Binder recognition of an Alteromonadaceae nucleoprotein/polynucleotide-associated enzyme

A tryptophan ends the target sequence, at the tip of a tail rich in acidic and hydrophobic residues. This tail, a nearby helix and some strand residues formed the site for a three-helix, 69-residue minibinder. The target was a nucleoprotein/polynucleotide-associated enzyme from Alteromonadaceae, or possibly one domain of it. All structures and binding effects described here were computed, not measured.

Target: MSSLKDQFLKAGLVNKKQANKAKKSSKKSRTLKKEVQAAAEAKKSELLAKDQQANDALNQQAKEKAIAAQIKQLIQSHTIAPAGEIEYNFEFQSKVKTIRVSQQQKNQLVNGQVAIAAVNDTCSIIPTAIAEKINQRNEGYIVLLNTLQETEEDDPYADYQIPDDLMW

Starting binder: SEIRRLFIALNRRERREFMRLEERLERLIYRRVRRRFPEIEDEEEVARLSAYFLRKILIRWMRRQLRRQ

Modelled complex:
């Protein structure tokens, strides 16, 4: 359209006075249109940013739900049924809870061979290797994990032997 | 902490015995450490080493109680 006007001007079909008047009116209208388009584009960009933030939040929530489902499956697949009448007390959510186990299971809990995990306030016994895998994926599921191996690197007094008269 | 986890697992009688043991050891262990390691002149270092040994002894004792049955 504007190239046709320029071609007509070059060919002498439109005089300079008509071309200048059309340019001036078109320039004022184009300035108003640019301001309206800029405002509309700014509003559109704002709405797109809000939509992206909402989509990012939904994607993060879906990732968290998927990790939680994987952890629940690990616990369910590796749950060891409590077997016995011996009480084992442990802390969960700042309260003392009790499970009833065999002496072998009590020894395994003390030795750190098995751990206690919780899902929806339900506590389950699982192998320590599984508890470690769960901790790699997310925190807050492992309620009790005793370790017999204190890391020697975190022990500043490992070179000192307990006096013999304090041996129990 | 490991001490807390093991203490909670003890029964009422064992918890009472633990507290008596801890109180007795706390009174004795500083003097035993000073005698065993006379080369340590810093009293703060002796106190820290005493606390370390106390923790080790109590953990070992509690584990023995829990495995005993």
């Amino acid at each position: 359209m504007s190239s046709l006007k320029d071609q007509f001007l070059k060919a002498g079909l439109v005089n300079k006075k008509q071309a200048n008047k059309a340019k001036k009116s078109s320039k004022k209208s184009r300035t108003l249109k640019k301001e309206v388009q800029a405002a509309a584009e700014a509003k559109k960009s704002e709405l797109l940013a809000k939509d992206q933030q909402a989509n990012d939040a939904l994607n993060q929530q879906a990732k968290e739900k998927a990790i939680a489902a994987q952890i629940k499956q690990l616990i369910q697949s590796h749950t060891i049924a409590p077997a016995g009448e011996i009480e084992y007390n442990f802390e969960f959510q700042s309260k003392v809870k009790t499970i009833r186990v065999s002496q072998q299971q009590k020894n395994q809990l003390v030795n750190g061979q098995v751990a206690i995990a919780a899902v929806n306030d339900t506590c389950s016994i699982i192998p320590t290797a599984i508890a470690e895998k769960i901790n790699q994926r997310n925190e807050g599921y492992i309620v009790l994990l005793n370790t017999l191996q204190e890391t020697e690197e975190d022990d500043p007094y490992a070179d000192y032997q307990i006096p013999d008269d304090l041996m129990w | 902490s490991e001490i807390r986890r093991l203490f909670i697992a003890l029964n009422r009688r064992e918890r009472r015995e633990f507290m008596r043991l801890e109180e007795r050891l706390e009174r004795l262990i500083y003097r035993r450490v000073r005698r065993r390691f006379p080369e340590i002149e810093d009293e703060e270092e002796v106190a820290r080493l005493s606390a370390y040994f106390l923790r080790k002894i109590l953990i070992r004792w509690m584990r023995r109680q829990l495995r005993r049955q």

Below, residues numbered up to 69 belong to the binder and all higher numbers to the target. Each mutant was made from, and compared with, the best design so far, called the parent.

(1) A9→V/R60→E changed an alanine in helix 1 that packed against Y88 and an arginine in helix 3 that lay on M167. In this binder, the pair sharply reduced predicted binding. No reliable complex emerged. Valine may have crowded Y88, or glutamate may have been repelled by the acidic tail.

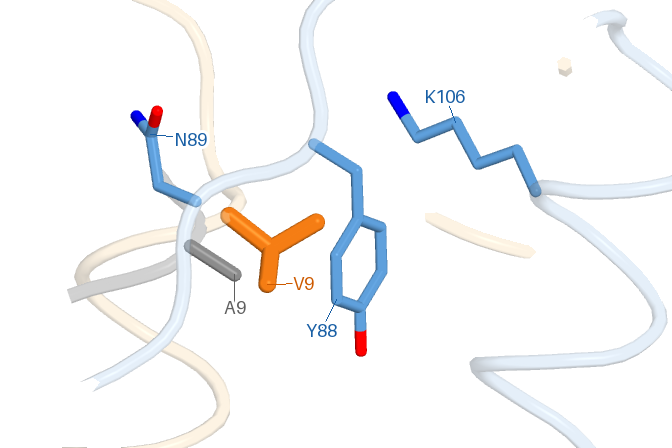
A9→V beside target Y88, N89 and K106, with the old side chain gray, the new one orange and target residues blue. Dashes in these pictures mark polar contacts in a single prediction; the text counts only contacts that most of the models share.

(2) I29→L/L66→W altered the helix 2 contact with L166 and a helix 3 leucine that rested on K106 and V110, its backbone hydrogen-bonded to Q103. The mutant's modelled grip loosened greatly, and its placement was uncertain. Tryptophan was perhaps too bulky against the target helix, although I29→L could also have contributed.

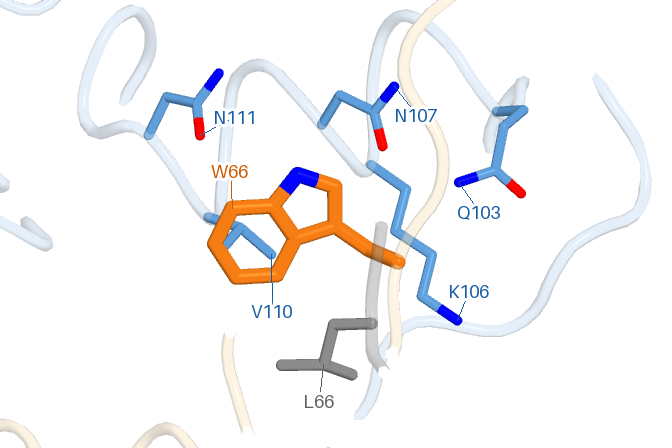
L66→W, laid onto the parent's pose, near target K106, N107 and V110.

(3) R67→L replaced a helix 3 arginine that packed on N107 and hydrogen-bonded to N111. The model suggested higher affinity than before. Leucine kept the N107 contact and added V110, while R63 gained hydrogen bonds to N111 and the V110 backbone. A compact hydrophobic group apparently suited the valine and left N111 free for the other arginine. This mutant became the parent.

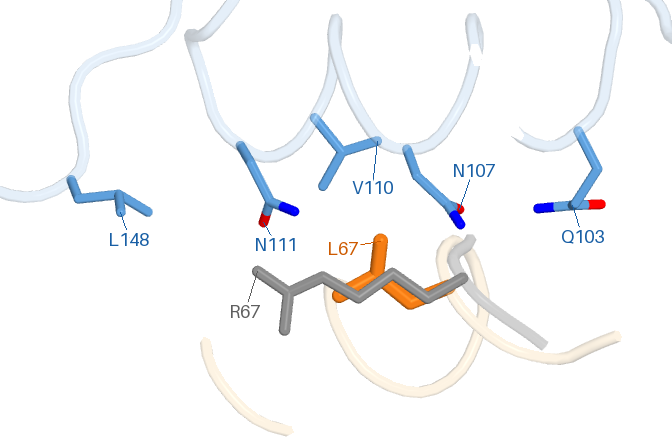
R67→L near target N107, V110 and N111.

(4) R32→K/R63→H changed that hydrogen-bonding arginine and another, in helix 2, that paired with D165 and packed on L166. The mutant was predicted to engage the target less strongly than the parent did. K32 preserved the salt bridge and packing, but H63 only grazed V110, and R60 left M167. Histidine was probably too short to supply the hydrogen bonds, though it was not tested alone.

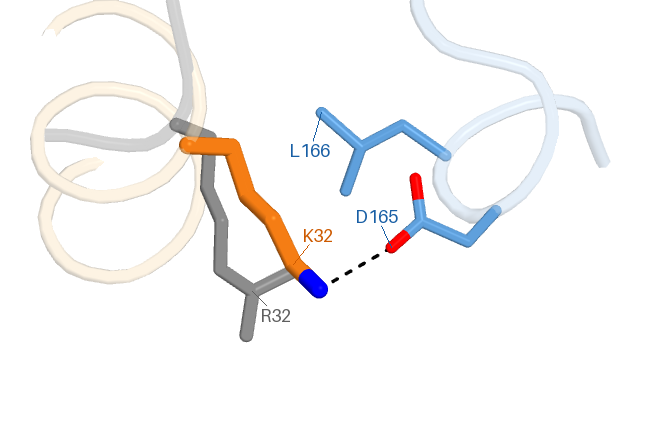
R32→K beside target D165 and L166.

(5) L10→I/R24→Q/R32→A altered a loop residue that brushed N89, a helix 2 contact with W168, and the salt bridge to D165. The mutations left the computed hold far looser, with no dependable binding geometry. Removing two positive charges beside an acidic tail was a plausible cause, but the three effects could not be separated.

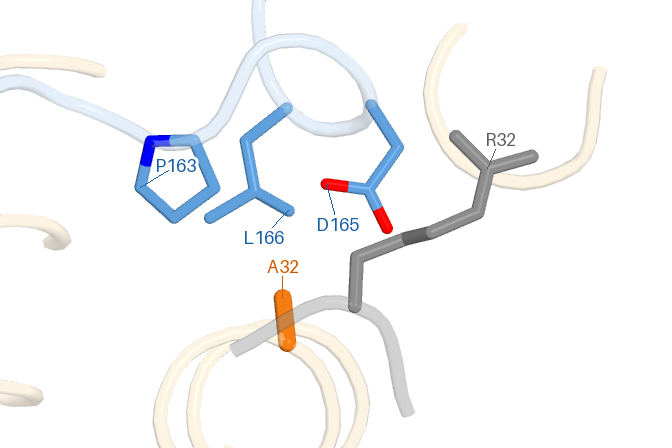
R32→A near target P163, D165 and L166.

(6) K56→Q/Q69→F changed a helix 3 lysine lightly touching D155 and I162, and the last residue, which lay against Q103. Predicted binding was essentially unaltered. Q56 still brushed I162, F69 packed on N107, and R68 picked up Q103 and N107. These gains may have been offset by the loss of the Y52 hydrogen bond to D155 and of packing on Y160 and W168. The parent was retained.

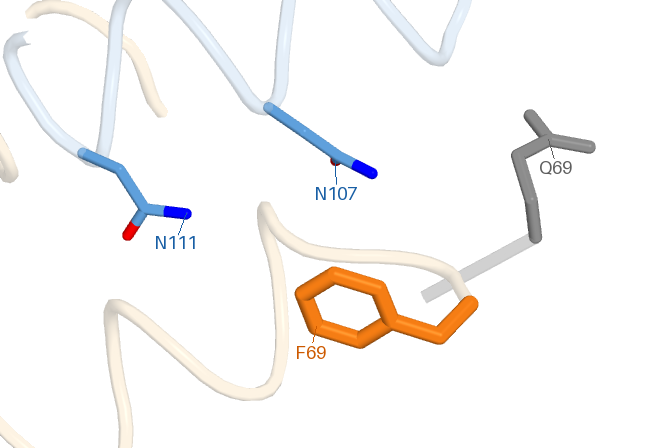
Q69→F near target N107 and N111, with the parent laid onto the mutant's pose.

(7) R36→E/L66→Q replaced a helix 2 arginine lying on P163 and the leucine on K106 and V110. The modelled grip loosened drastically, and no trustworthy complex formed. Glutamine may have matched V110 poorly, while the charge reversal put an acid near D164 and D165.

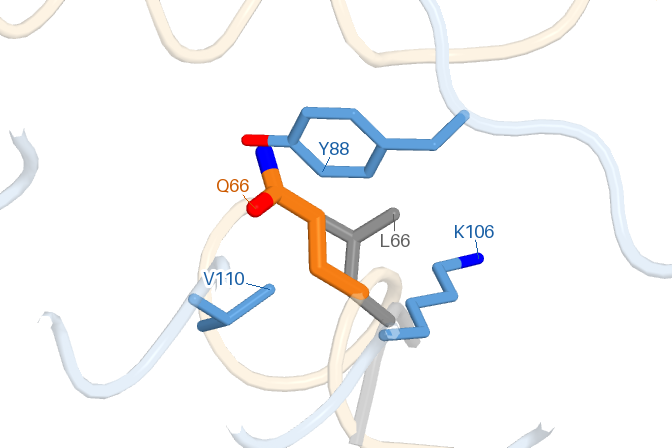
L66→Q near target Y88, K106 and V110.

(8) L28→A/F37→Y trimmed a helix 2 residue that skimmed L166 and added a hydroxyl to a loop ring stacked against Y160. The model left affinity about where it was. Y37 kept Y160 and hydrogen-bonded to the Q161 backbone, but A28 made no lasting contact, and the R48 bond to Y157 and R60 packing on M167 disappeared. Gains and losses seemingly balanced, and the parent stood.

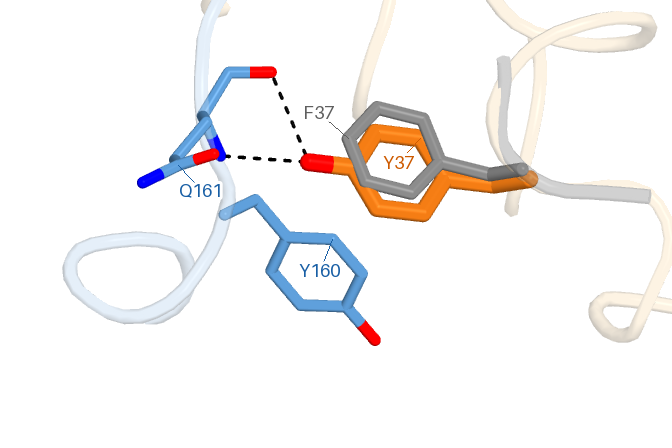
F37→Y beside target Y160 and Q161.

(9) L66→F changed only the leucine on K106 and V110. The mutant was predicted to engage the target far less strongly than the parent, and could not be placed with confidence. Together with the tryptophan and glutamine mutants, this suggested a need for leucine's size and shape as well as its hydrophobicity.

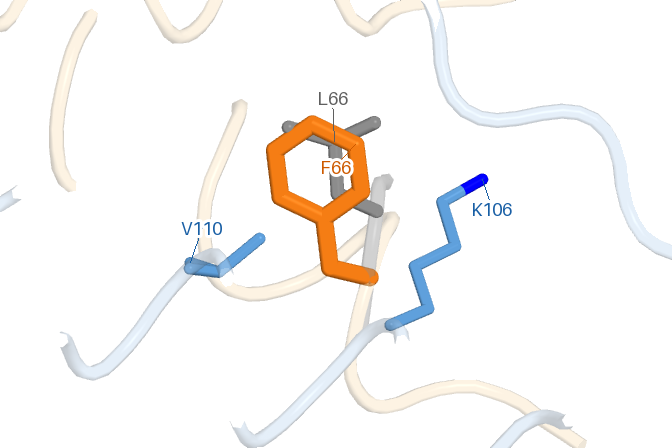
L66→F beside target K106 and V110.

(10) Q69→F, this time alone, replaced the terminal contact with Q103. It left the computed hold much as it was. The ring only grazed N107, R68 again took up Q103 and N107, and I57 lost W168. The chain end appeared to trade contacts without net benefit, so the mutation was not kept.

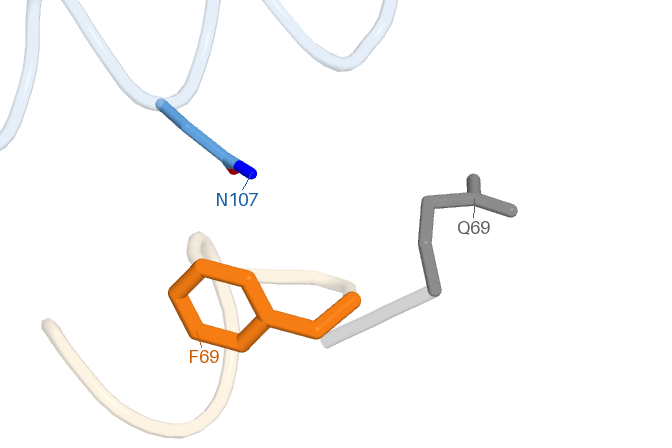
Q69→F near target N107, with the parent laid onto the mutant's pose.

(11) L6→G/I8→K/R36→T altered a faint helix 1 contact with V110, an isoleucine seated among N89, F90, E91 and V96, and the residue on P163. The combination reduced predicted binding severely. G6 brushed L148 and T36 kept P163, but K8 retained only E91. A new salt bridge from R55 to E152 did not compensate. Lost hydrophobic packing on the strands was a likely cause, and glycine may also have destabilized the helix.

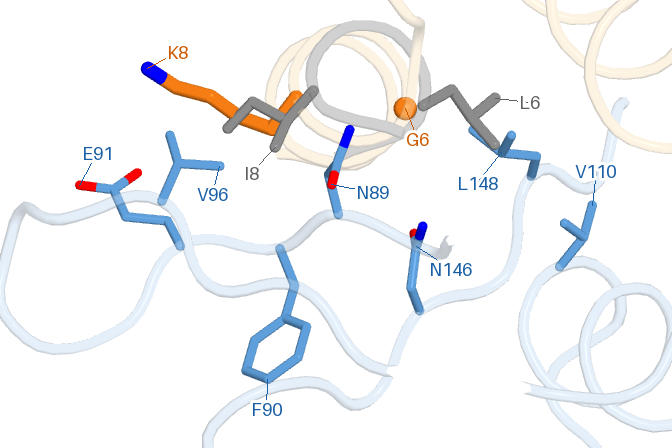
I8→K and L6→G near target F90, E91, V96, V110 and L148.

(12) R5→Y/A9→D/R48→S changed a helix 1 arginine that packed on L144 and bonded to N146, the alanine on Y88, and a helix 3 arginine bonded to Y157. The modelled grip loosened greatly, leaving no credible pose. Aspartate, like valine earlier, may have fitted badly against Y88, but both arginines had also supplied hydrogen bonds.

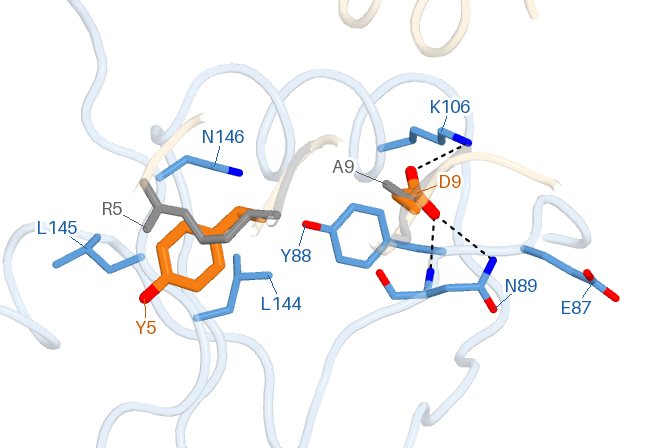
R5→Y and A9→D near target Y88, L144 and N146.

(13) I40→V shortened a loop residue that packed on Y160. The model suggested roughly unchanged affinity. Valine made the same contact, so the extra carbon seemed dispensable. The parent remained in place.

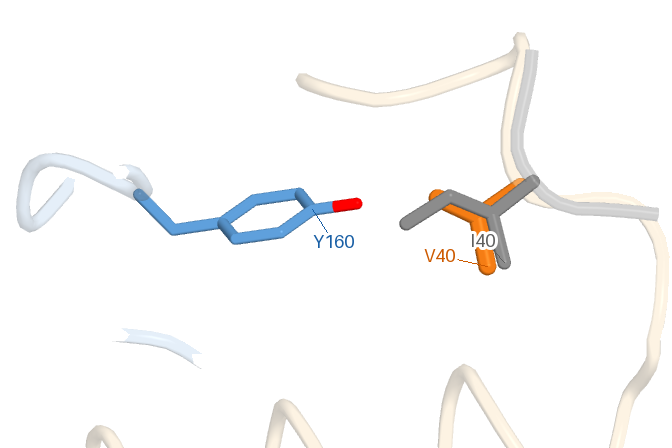
I40→V beside target Y160.

(14) E2→D/E45→D shortened two acids, one in helix 1 near the like-charged E150 and one in helix 3 grazing Y157. The mutant was predicted to engage the target about as strongly as the parent did. D2 remained near E150, presumably preserving any repulsion. D45 and R48 lost Y157, and R60 lost M167, at little apparent cost. Neither mutation was kept.

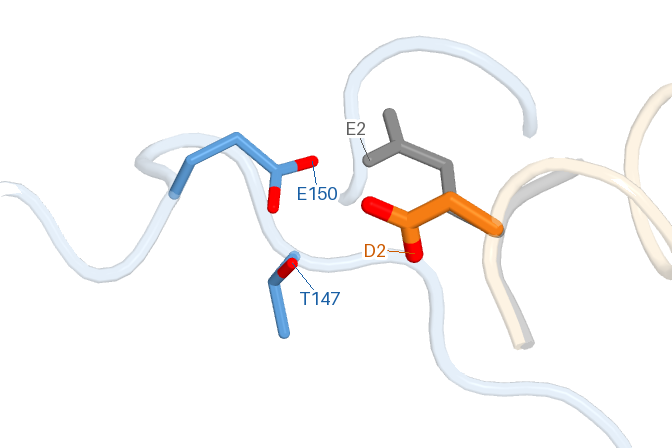
E2→D near target T147 and E150.

(15) R5→K/L28→R changed the arginine on L144 and N146 and the leucine that skimmed L166. The pair left the computed hold tighter. K5 kept L144 and bonded to the L145 backbone instead of N146, and K56 settled on I162. R28 found no steady partner, while L21, L25 and I57 lost W168. The contacts did not clearly explain the gain, though added positive charge may have suited the acidic tail. Both mutations entered the parent.

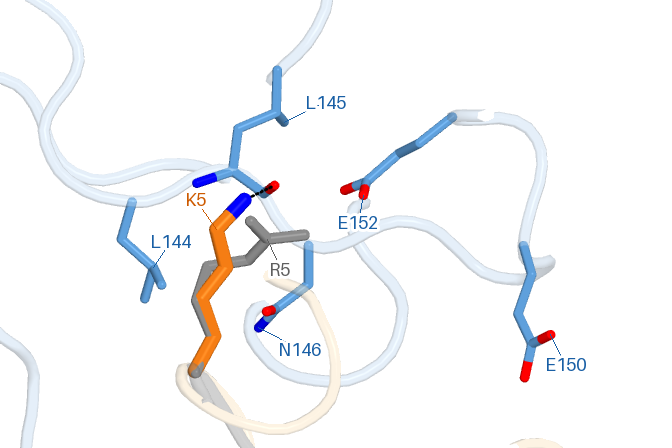
R5→K near target L144, L145 and N146.

(16) E2→Q/F37→E/V46→A changed the acid near E150, now bonded to the T147 backbone, the ring on Y160, and a helix 3 valine with no steady target contact. In this binder, the trio boosted predicted binding. Q2 kept the T147 bond and added packing and hydrogen bonds with N146 and E150. E37 still lay on Y160, and A46 stayed clear of the target. Along the tail, L25 gained L166, I57 gained P163 and R60 gained D164. Removing the charge that aspartate had preserved at position 2 was a plausible reason, though not isolated. All three were carried forward.

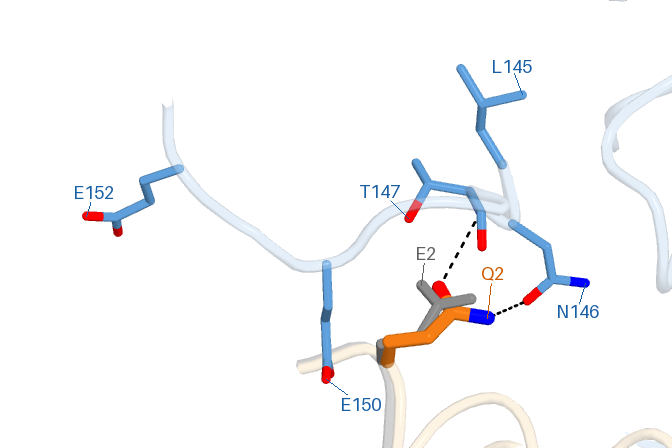
E2→Q near target N146, T147 and E150.

(17) A9→E changed only the alanine against Y88. The mutant's modelled grip loosened sharply. E9 hydrogen-bonded to Y88 and N146, but Q2 lost N146 and T147. The larger side chain apparently disturbed its neighbour's contacts. With the valine and aspartate mutants, this pointed to a site best filled by a small residue.

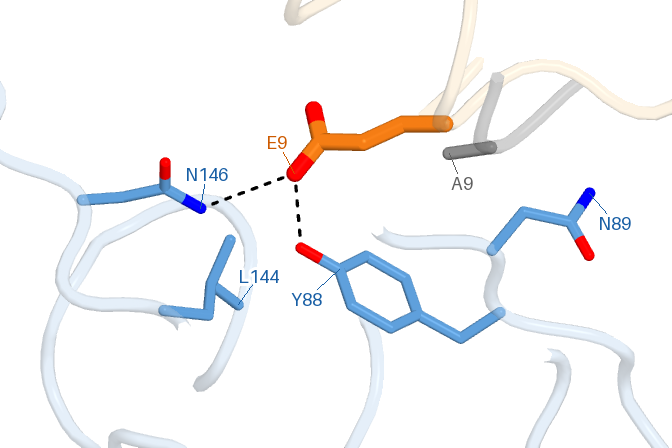
A9→E near target Y88, L144 and N146.

(18) K5→M/I8→E/W61→M replaced the lysine on L144 and L145, the isoleucine on the strands, and a helix 3 tryptophan on M167. The model suggested far lower affinity than before. M5 packed on L144 and L145 without the hydrogen bond, and M61 touched M167 and W168. E8 kept only F90, and R63 lost its bond to the V110 backbone. As with lysine, a charge at position 8 probably suited this patch poorly, although neither substitution was tested alone.

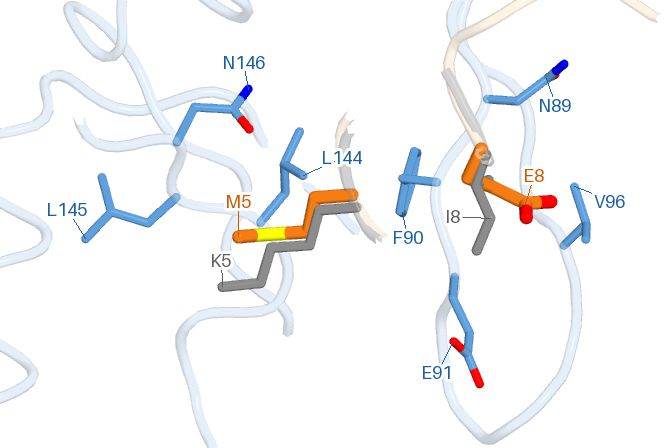
I8→E and K5→M near target F90, E91, V96, L144 and L145.

The best design was mutant 16, which carried E2→Q/R5→K/L28→R/F37→E/V46→A/R67→L and was predicted to bind far better than the starting binder. In its confidently modelled complex, R28 reached the backbone of L166 and W168.

Final binder: SQIRKLFIALNRRERREFMRLEERLERRIYRRVRRREPEIEDEEEAARLSAYFLRKILIRWMRRQLLRQ

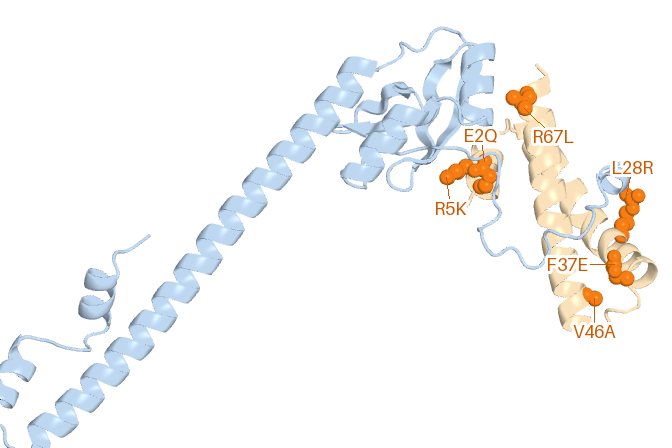
The final complex, with the target pale blue, the binder pale orange and side chains that differ from the start as orange spheres.

The predictions favored hydrophobic side chains of closely matched size at the strands and target helix: isoleucine at 8 against F90 and V96, alanine at 9 against Y88, and leucines at 66 and 67 against V110. Beside these, they favored hydrogen bonds from a long arginine at 63 to N111 and the V110 backbone, from lysine at 5 to the L145 backbone, and from neutral glutamine at 2 near E150, though all three rested on combined mutations. Along the tail, the best model paired basic residues at 32, 55 and 60 with D165, E150 and D164, and laid L49, Y52, F53 and I57 along the stretch from Y157 to P163; those four were never varied. Positions 37, 40 and 69 appeared tolerant. The predictions argued most directly against an aromatic ring at 66 and glutamate at 9, and less directly against any charge at 8, a shorter residue at 63, and stripping positive charge from the face that met the acidic tail.